The target is LYR motif-containing protein 2 from Neoptera.

Target sequence: MSEKMPQATMTLKQFMLRQQVLKLYRSFLRAIRDVPDEESRKELLEWARSDFKNNKHHTDEYAIKMLISHGERQLKQLQQNVAFSR

Starting nanobody binder, numbered sequentially along the chain: QVQLVETGGGLVQAGGSLRLSCVASGGTSRIYEMGWFRQAPGKERDFVAGIIPVLGITYYQDSVKGRFTISRDNAKNTVYLQMNSLKPEDTAVYYCKAQKRSFLNPAADYDVWGRGTLVTVSS

Modelled complex:
């Protein structure tokens, strides 16, 4: 016999995916630090904070994996563009 | 949804100059890249110049390098194409393109094209 778990309980898989999202977020912040123009850094920081905040509600493992995959591609593009702009 | 309106096209003699404007309106946040493309009669749409405004990166098709300059007005969500030393082969409809992108969720990503502005360069 089982009951529905309270929403406060997180599976190990969900926890590990959350850690991957946090690691990805920190990587975006690191890449944005390398942007030389202060106003550009401020705009990119606000953009990144908004995107991650607006997507932190996802609990479906497949959806979170798709977000991580997309985010990793966008991080790579950002890193390349920042390196080019230097 | 973002709308793009191009202005500034017209008829000009070879060696002359024109300045095109592309004004973006309607939810312009997260426009990562904007650019100009052109299409001559019977040809495919070709890249001309691009800008990543937030990074200040500009880049150009080789055939226009040194003659064309892309720039933006931060206050007005406007991108310009300054076209100098115009040649008859620059005759085309010029299109503005914008790319809306997110860092994390692609569901709202899309590309937008303007309706174009005709540039005619007479010899």
């Amino acid at each position: 016999m089982s009951e529905k778990m309270p929403q406060a309980t997180m599976t190990l898989k969900q926890f590990m995916l959350r850690q991957q999202v946090l690691k990805l977020y920190r990587s975006f912040l690191r890449a944005i630090r390398d942007v030389p123009d202060e106003e550009s850094r401020k705009e990119l920081l606000e953009w990144a904070r908004s995107d991650f905040k607006n997507n932190k509600h996802h609990t479906d493992e497949y959806a979170i994996k798709m977000l991580i995959s997309h985010g990793e591609r966008q991080l790579k593009q950002l890193q390349q563009n920042v390196a080019f702009s230097r | 949804q973002v709308q793009l309106v191009e202005t500034g096209g017209g008829l000009v003699q070879a060696g002359g100059s024109l300045r095109l404007s592309c004004v973006a309106s309607g939810g312009t946040s997260r426009i990562y890249e904007m650019g100009w493309f052109r299409q001559a009669p019977g040809k495919e749409r070709d890249f001309v110049a691009g800008i990543i405004p937030v990074l200040g990166i500009t880049y150009y098709q080789d055939s226009v390098k040194g003659r064309f300059t892309i720039s933006r007005d931060n206050a007005k969500n406007t991108v310009y194409l300054q076209m100098n030393s115009l040649k008859p082969e620059d005759t085309a409809v010029y299109y503005c393109k914008a790319q809306k992108r997110s860092f994390l969720n692609p569901a709202a990503d899309y590309d937008v094209w303007g309706r174009g502005t005709l540039v005619t360069v007479s010899s």

All structures and outcomes here come from computation, and none reflects a measured affinity.

## Design 1: I57T

The CDR2 change I57T scores about level with the starting binder, which remains the parent sequence. Isoleucine rests against target N81, F84 and S85, whereas the smaller threonine only grazes them. Binder I52 and L55 gain packing with target N81 and V82, respectively, which may offset the loss.

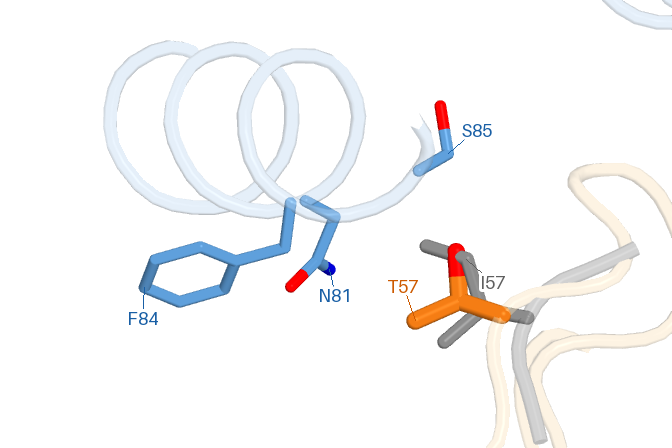
I57T beside target N81, F84 and S85, with the old side chain in gray, the new one in orange and target residues in blue. These views use one predicted model apiece and draw its polar contacts as dashes; the text goes by what most predictions agree on, which may be fewer bonds.

## Design 2: L55E

With L55E in CDR2, predicted binding is essentially unchanged, and the change is not kept. Leucine contacts target V35 and N81, while glutamate keeps N81 and trades V35 for S85. Packing also lapses between binder Y32 and target W47, and between binder V54 and target E43. Glutamate may be tolerated because it lies against polar residues.

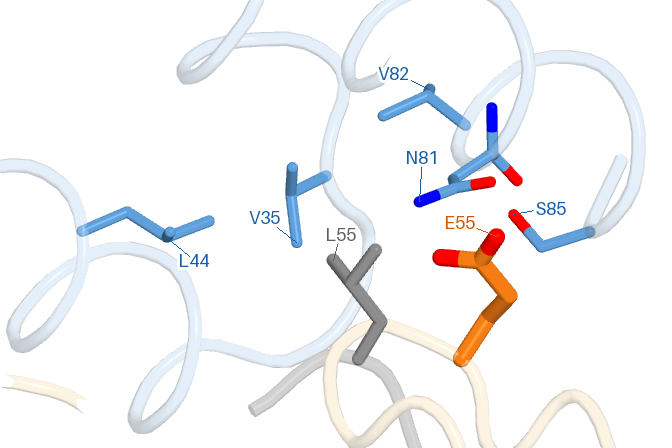
L55E with target V35, N81 and S85.

## Design 3: F103L

F103L in CDR3 scores far below the parent sequence. Phenylalanine sits against target F28, W47 and A48, and its backbone hydrogen-bonds to target D51. The leucine variant cannot be placed reliably, so its contacts are unknown. This hydrophobic patch probably needs the broad aromatic ring, and F103 stays.

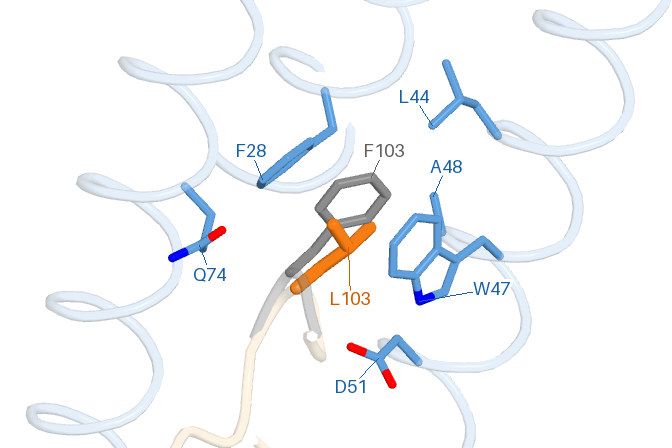
F103L with target F28, W47, A48 and D51.

## Design 4: I52L

I52L in CDR2 is expected to have little effect on affinity. Leucine settles against target N81, which isoleucine only brushes. Closer contact between an aliphatic side chain and this polar residue appears to add little, and I52 is retained.

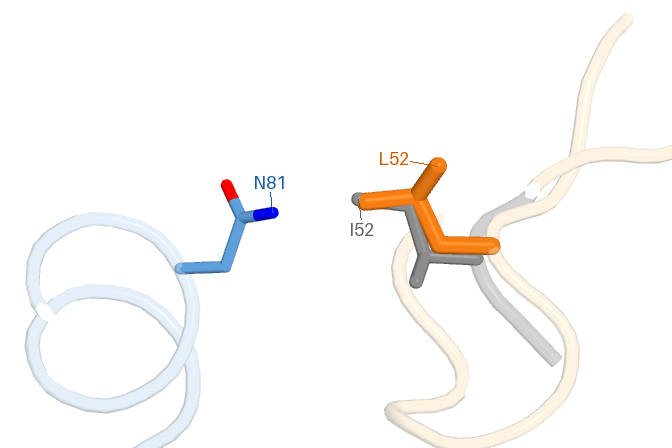
I52L next to target N81.

## Design 5: L104P

Predicted binding is much weaker with L104P in CDR3, and the change is dropped. Leucine lies against target F52, N55 and L67, but the proline variant yields no dependable bound structure. Proline has less reach and restricts the backbone, so it may both remove packing and distort the loop.

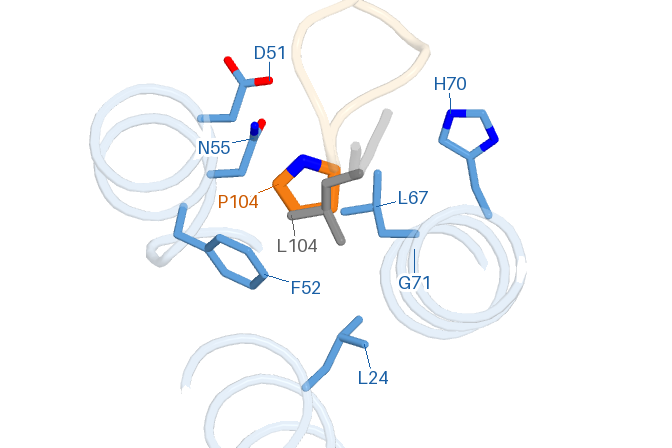
L104P with target F52, N55 and L67.

## Design 6: L104R

L104R scores far below the parent sequence and is discarded. The modelled placement is too uncertain to show what replaces leucine's contacts. A plausible cause is the cost of burying a charge beside the nonpolar target residues F52 and L67.

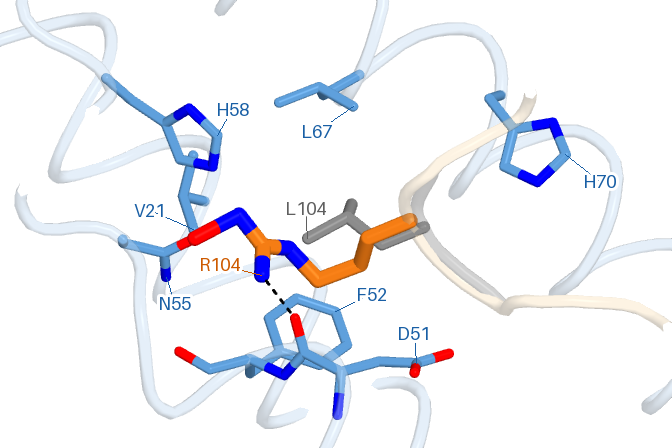
L104R among target D51, F52, N55 and L67.

## Design 7: I57N

I57N in CDR2 scores above the parent sequence and is carried forward. Isoleucine's packing with target N81, F84 and S85 gives way to a hydrogen bond from asparagine to the N81 backbone. Binder I52 and L55 also gain contact with target N81 and V82, respectively. Those same gains accompany I57T without benefit, so the amide's hydrogen bond is the likelier explanation.

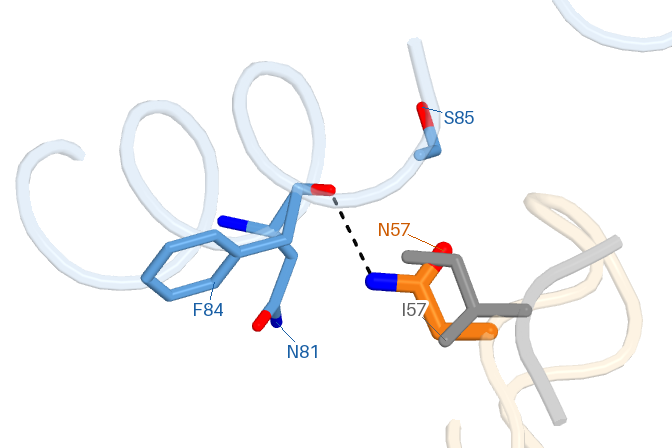
I57N with target N81, F84 and S85.

## Design 8: L55F

L55F, made on the I57N parent sequence, is expected to reduce affinity sharply and is not adopted. Phenylalanine keeps leucine's contacts with target N81 and V82 but meets L78 instead of V35. Binder I52 and N57 lose their interactions with target N81, and binder L104 leaves target L67. The bulky ring may displace its neighbors, a cost that new hydrogen bonds from binder S102 to target D51 and H70 do not appear to repay.

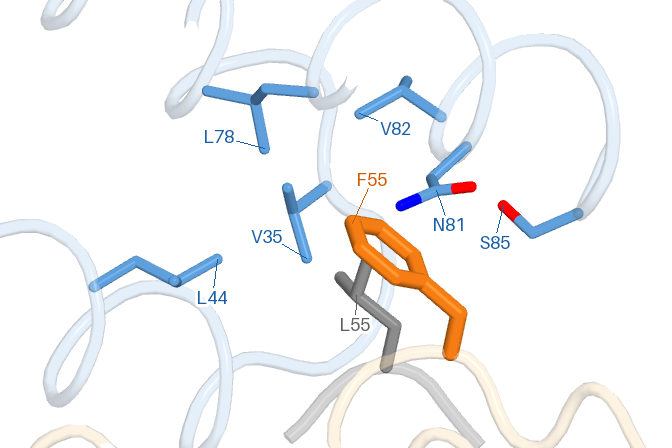
L55F with target V35, L78, N81 and V82.

## Design 9: L104Y

Predicted binding is stronger with L104Y, which joins I57N in the parent sequence. Tyrosine preserves leucine's contacts with target F52, N55 and L67, reaches V21 and L24, and forms a hydrogen bond from its backbone to D51. Nearby, binder F103 gains packing with target L44, and the binder N105 backbone bonds to target D51. A large, uncharged ring seems to fill this mostly hydrophobic site more fully than leucine, without proline's constraint or arginine's charge.

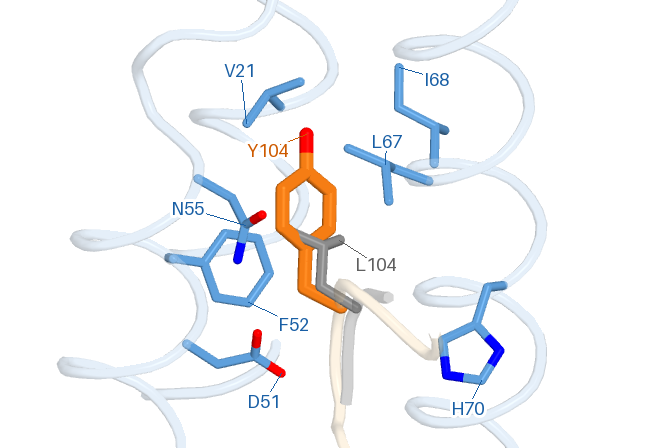
L104Y with target V21, D51, F52, N55 and L67.

## Design 10: L55T

The design carrying L55T scores far below the parent sequence, so leucine stays. Its packing with target V35, N81 and V82 is replaced by a marginal contact with S85. Binder V54 also loses target E43, and the binder R101 backbone loses a hydrogen bond to target W47. Short, beta-branched threonine probably cannot span the space that leucine occupies.

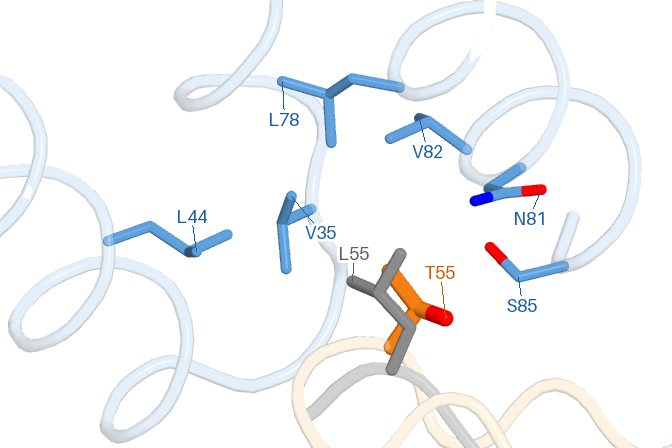
L55T with target V35, N81, V82 and S85.

## Design 11: I31R

I31R in CDR1 is expected to enhance affinity and enters the parent sequence. Isoleucine hardly reaches target W47, whereas arginine lies against it and forms a salt bridge with target E43. A long, positive side chain plausibly suits this pairing of an aromatic ring and an acid.

The surrounding contacts also shift. Binder P53 and V54 take over from R30 and Y32 in packing against target W47. Binder R30 gains a hydrogen bond to target S40, while binder Y32 loses its bond to target N81.

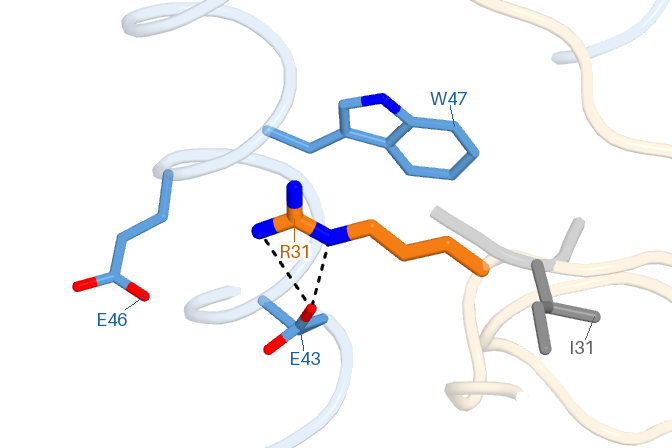
I31R with target E43, E46 and W47.

## Design 12: R31V

R31V weakens predicted binding and is set aside. Valine cannot form the salt bridge with target E43 and only skims W47. Binder R30 loses its bond to target S40, and binder P53 parts from target W47. Contacts regained by binder Y32, V54 and N57 apparently do not replace arginine's reach and charge.

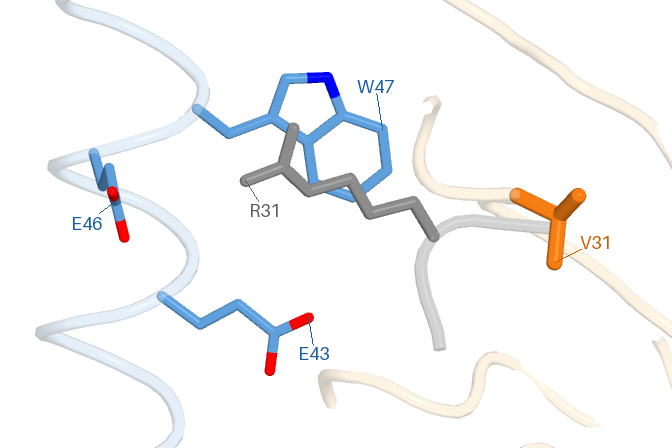
R31V beside target E43, E46 and W47.

## Design 13: R31Y

R31Y scores below the parent sequence, which keeps arginine. Tyrosine hydrogen-bonds to target E43 but gives up the salt bridge and the packing against W47. Binder R30 forms its own salt bridge with target E43, and binder N57 bonds to the target N81 backbone. The result suggests that charge and packing together at position 31 are worth more than a nearby charge alone.

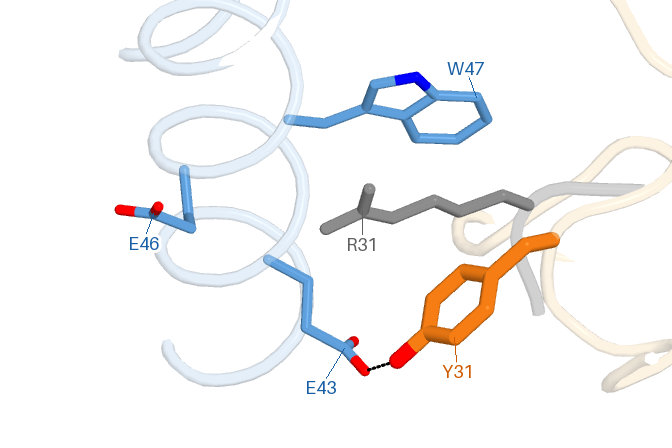
R31Y near target E43, E46 and W47.

## Design 14: D109R

The CDR3 charge reversal D109R leaves predicted binding about the same and is not carried forward. Aspartate makes only glancing contact with target H70, and arginine finds no consistent partner, so the position appears peripheral. Elsewhere, binder S102 gains a hydrogen bond to target D51 as the binder Y104 backbone loses one, and binder N57 loses packing with target S85.

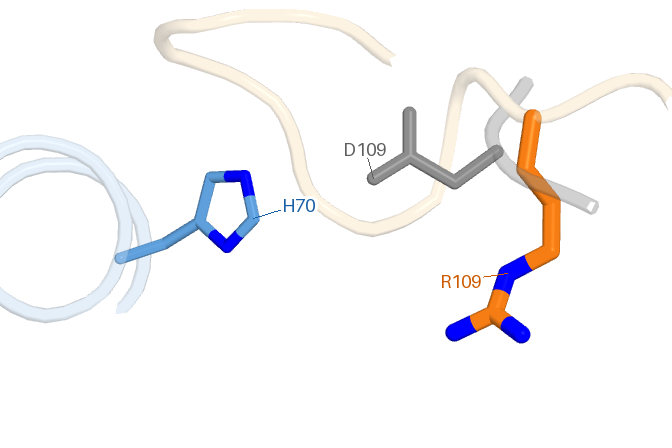
D109R with target H70.

## Design 15: V54T

V54T in CDR2 is expected to reduce affinity, so valine is retained. Valine contacts target S40, E43, L44 and W47. The similarly shaped threonine loses W47, keeps the others and adds a hydrogen bond to E43, while binder N57 and N105 also gain hydrogen bonds. Nonpolar packing beside target L44 and W47 seems to matter more than these polar additions.

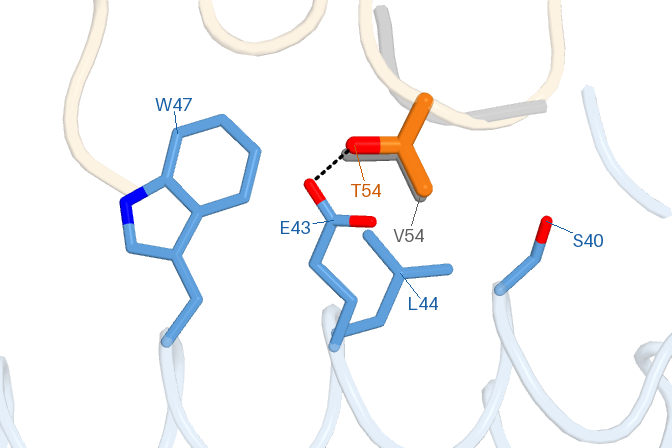
V54T with target S40, E43, L44 and W47.

## Design 16: S102T

S102T in CDR3 scores roughly on a par with the parent sequence, and serine stays. Threonine keeps the backbone hydrogen bond to target H70 but loses the side-chain one. Binder Y104 and P106 gain contacts while P53 and N105 lose some, so the effects may cancel.

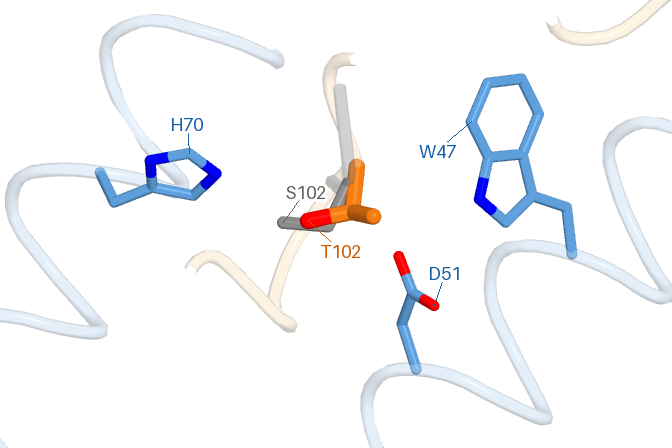
S102T with target W47, D51 and H70.

## Design 17: L55R

With L55R, predicted binding is far weaker, and the parent sequence stands. Arginine leaves leucine's site at target V35, N81 and V82 to lie against F84 and S85, hydrogen-bonding to the F84 backbone. Binder I52, P53 and V54 lose packing with target N81, W47 and S40, respectively, although binder R30, V54 and K100 find new contacts. The long side chain probably fits the original site poorly and unsettles CDR2.

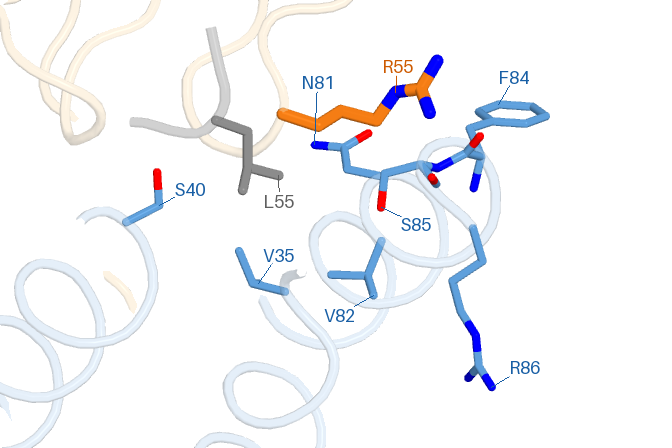
L55R with target V35, N81, V82, F84 and S85.

## Final design and target preferences

The best design is I31R+I57N+L104Y, which scores far above the starting binder and has a confidently modelled interface.

Final sequence: QVQLVETGGGLVQAGGSLRLSCVASGGTSRRYEMGWFRQAPGKERDFVAGIIPVLGNTYYQDSVKGRFTISRDNAKNTVYLQMNSLKPEDTAVYYCKAQKRSFYNPAADYDVWGRGTLVTVSS

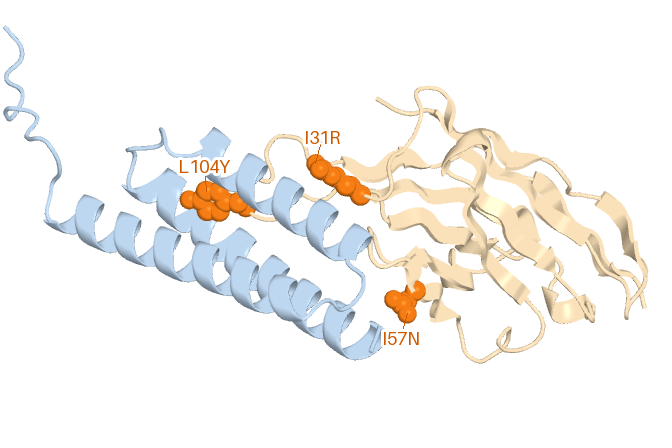
The final complex, with the target in pale blue, the binder in pale orange and the side chains changed by I31R+I57N+L104Y as orange spheres.

The predictions favor aromatic side chains at binder positions 103 and 104. F103 covers target F28, W47 and A48, Y104 covers target V21, L24, F52, N55 and L67, and both backbones bond to target D51. Binder S102, N105 and P106 flank them with contacts to target N55, L67 and H70. In CDR1, the preference is for arginine at 31, which engages both target E43 and W47.

In CDR2, the predictions favor nonpolar valine at 54, leucine at 55 and asparagine at 57. Size and shape may matter more than hydrophobicity at 55, since glutamate is tolerated in the starting binder. In the final model N57 lies against target F84 and S85 without its earlier hydrogen bond, so the contacts do not fully explain its advantage.

The changes tested at binder positions 52, 102 and 109 make little predicted difference. The choices most disfavored are leucine at 103, proline or arginine at 104, and phenylalanine, threonine or arginine at 55. Threonine at 54 and valine or tyrosine at 31 carry smaller but clear predicted costs.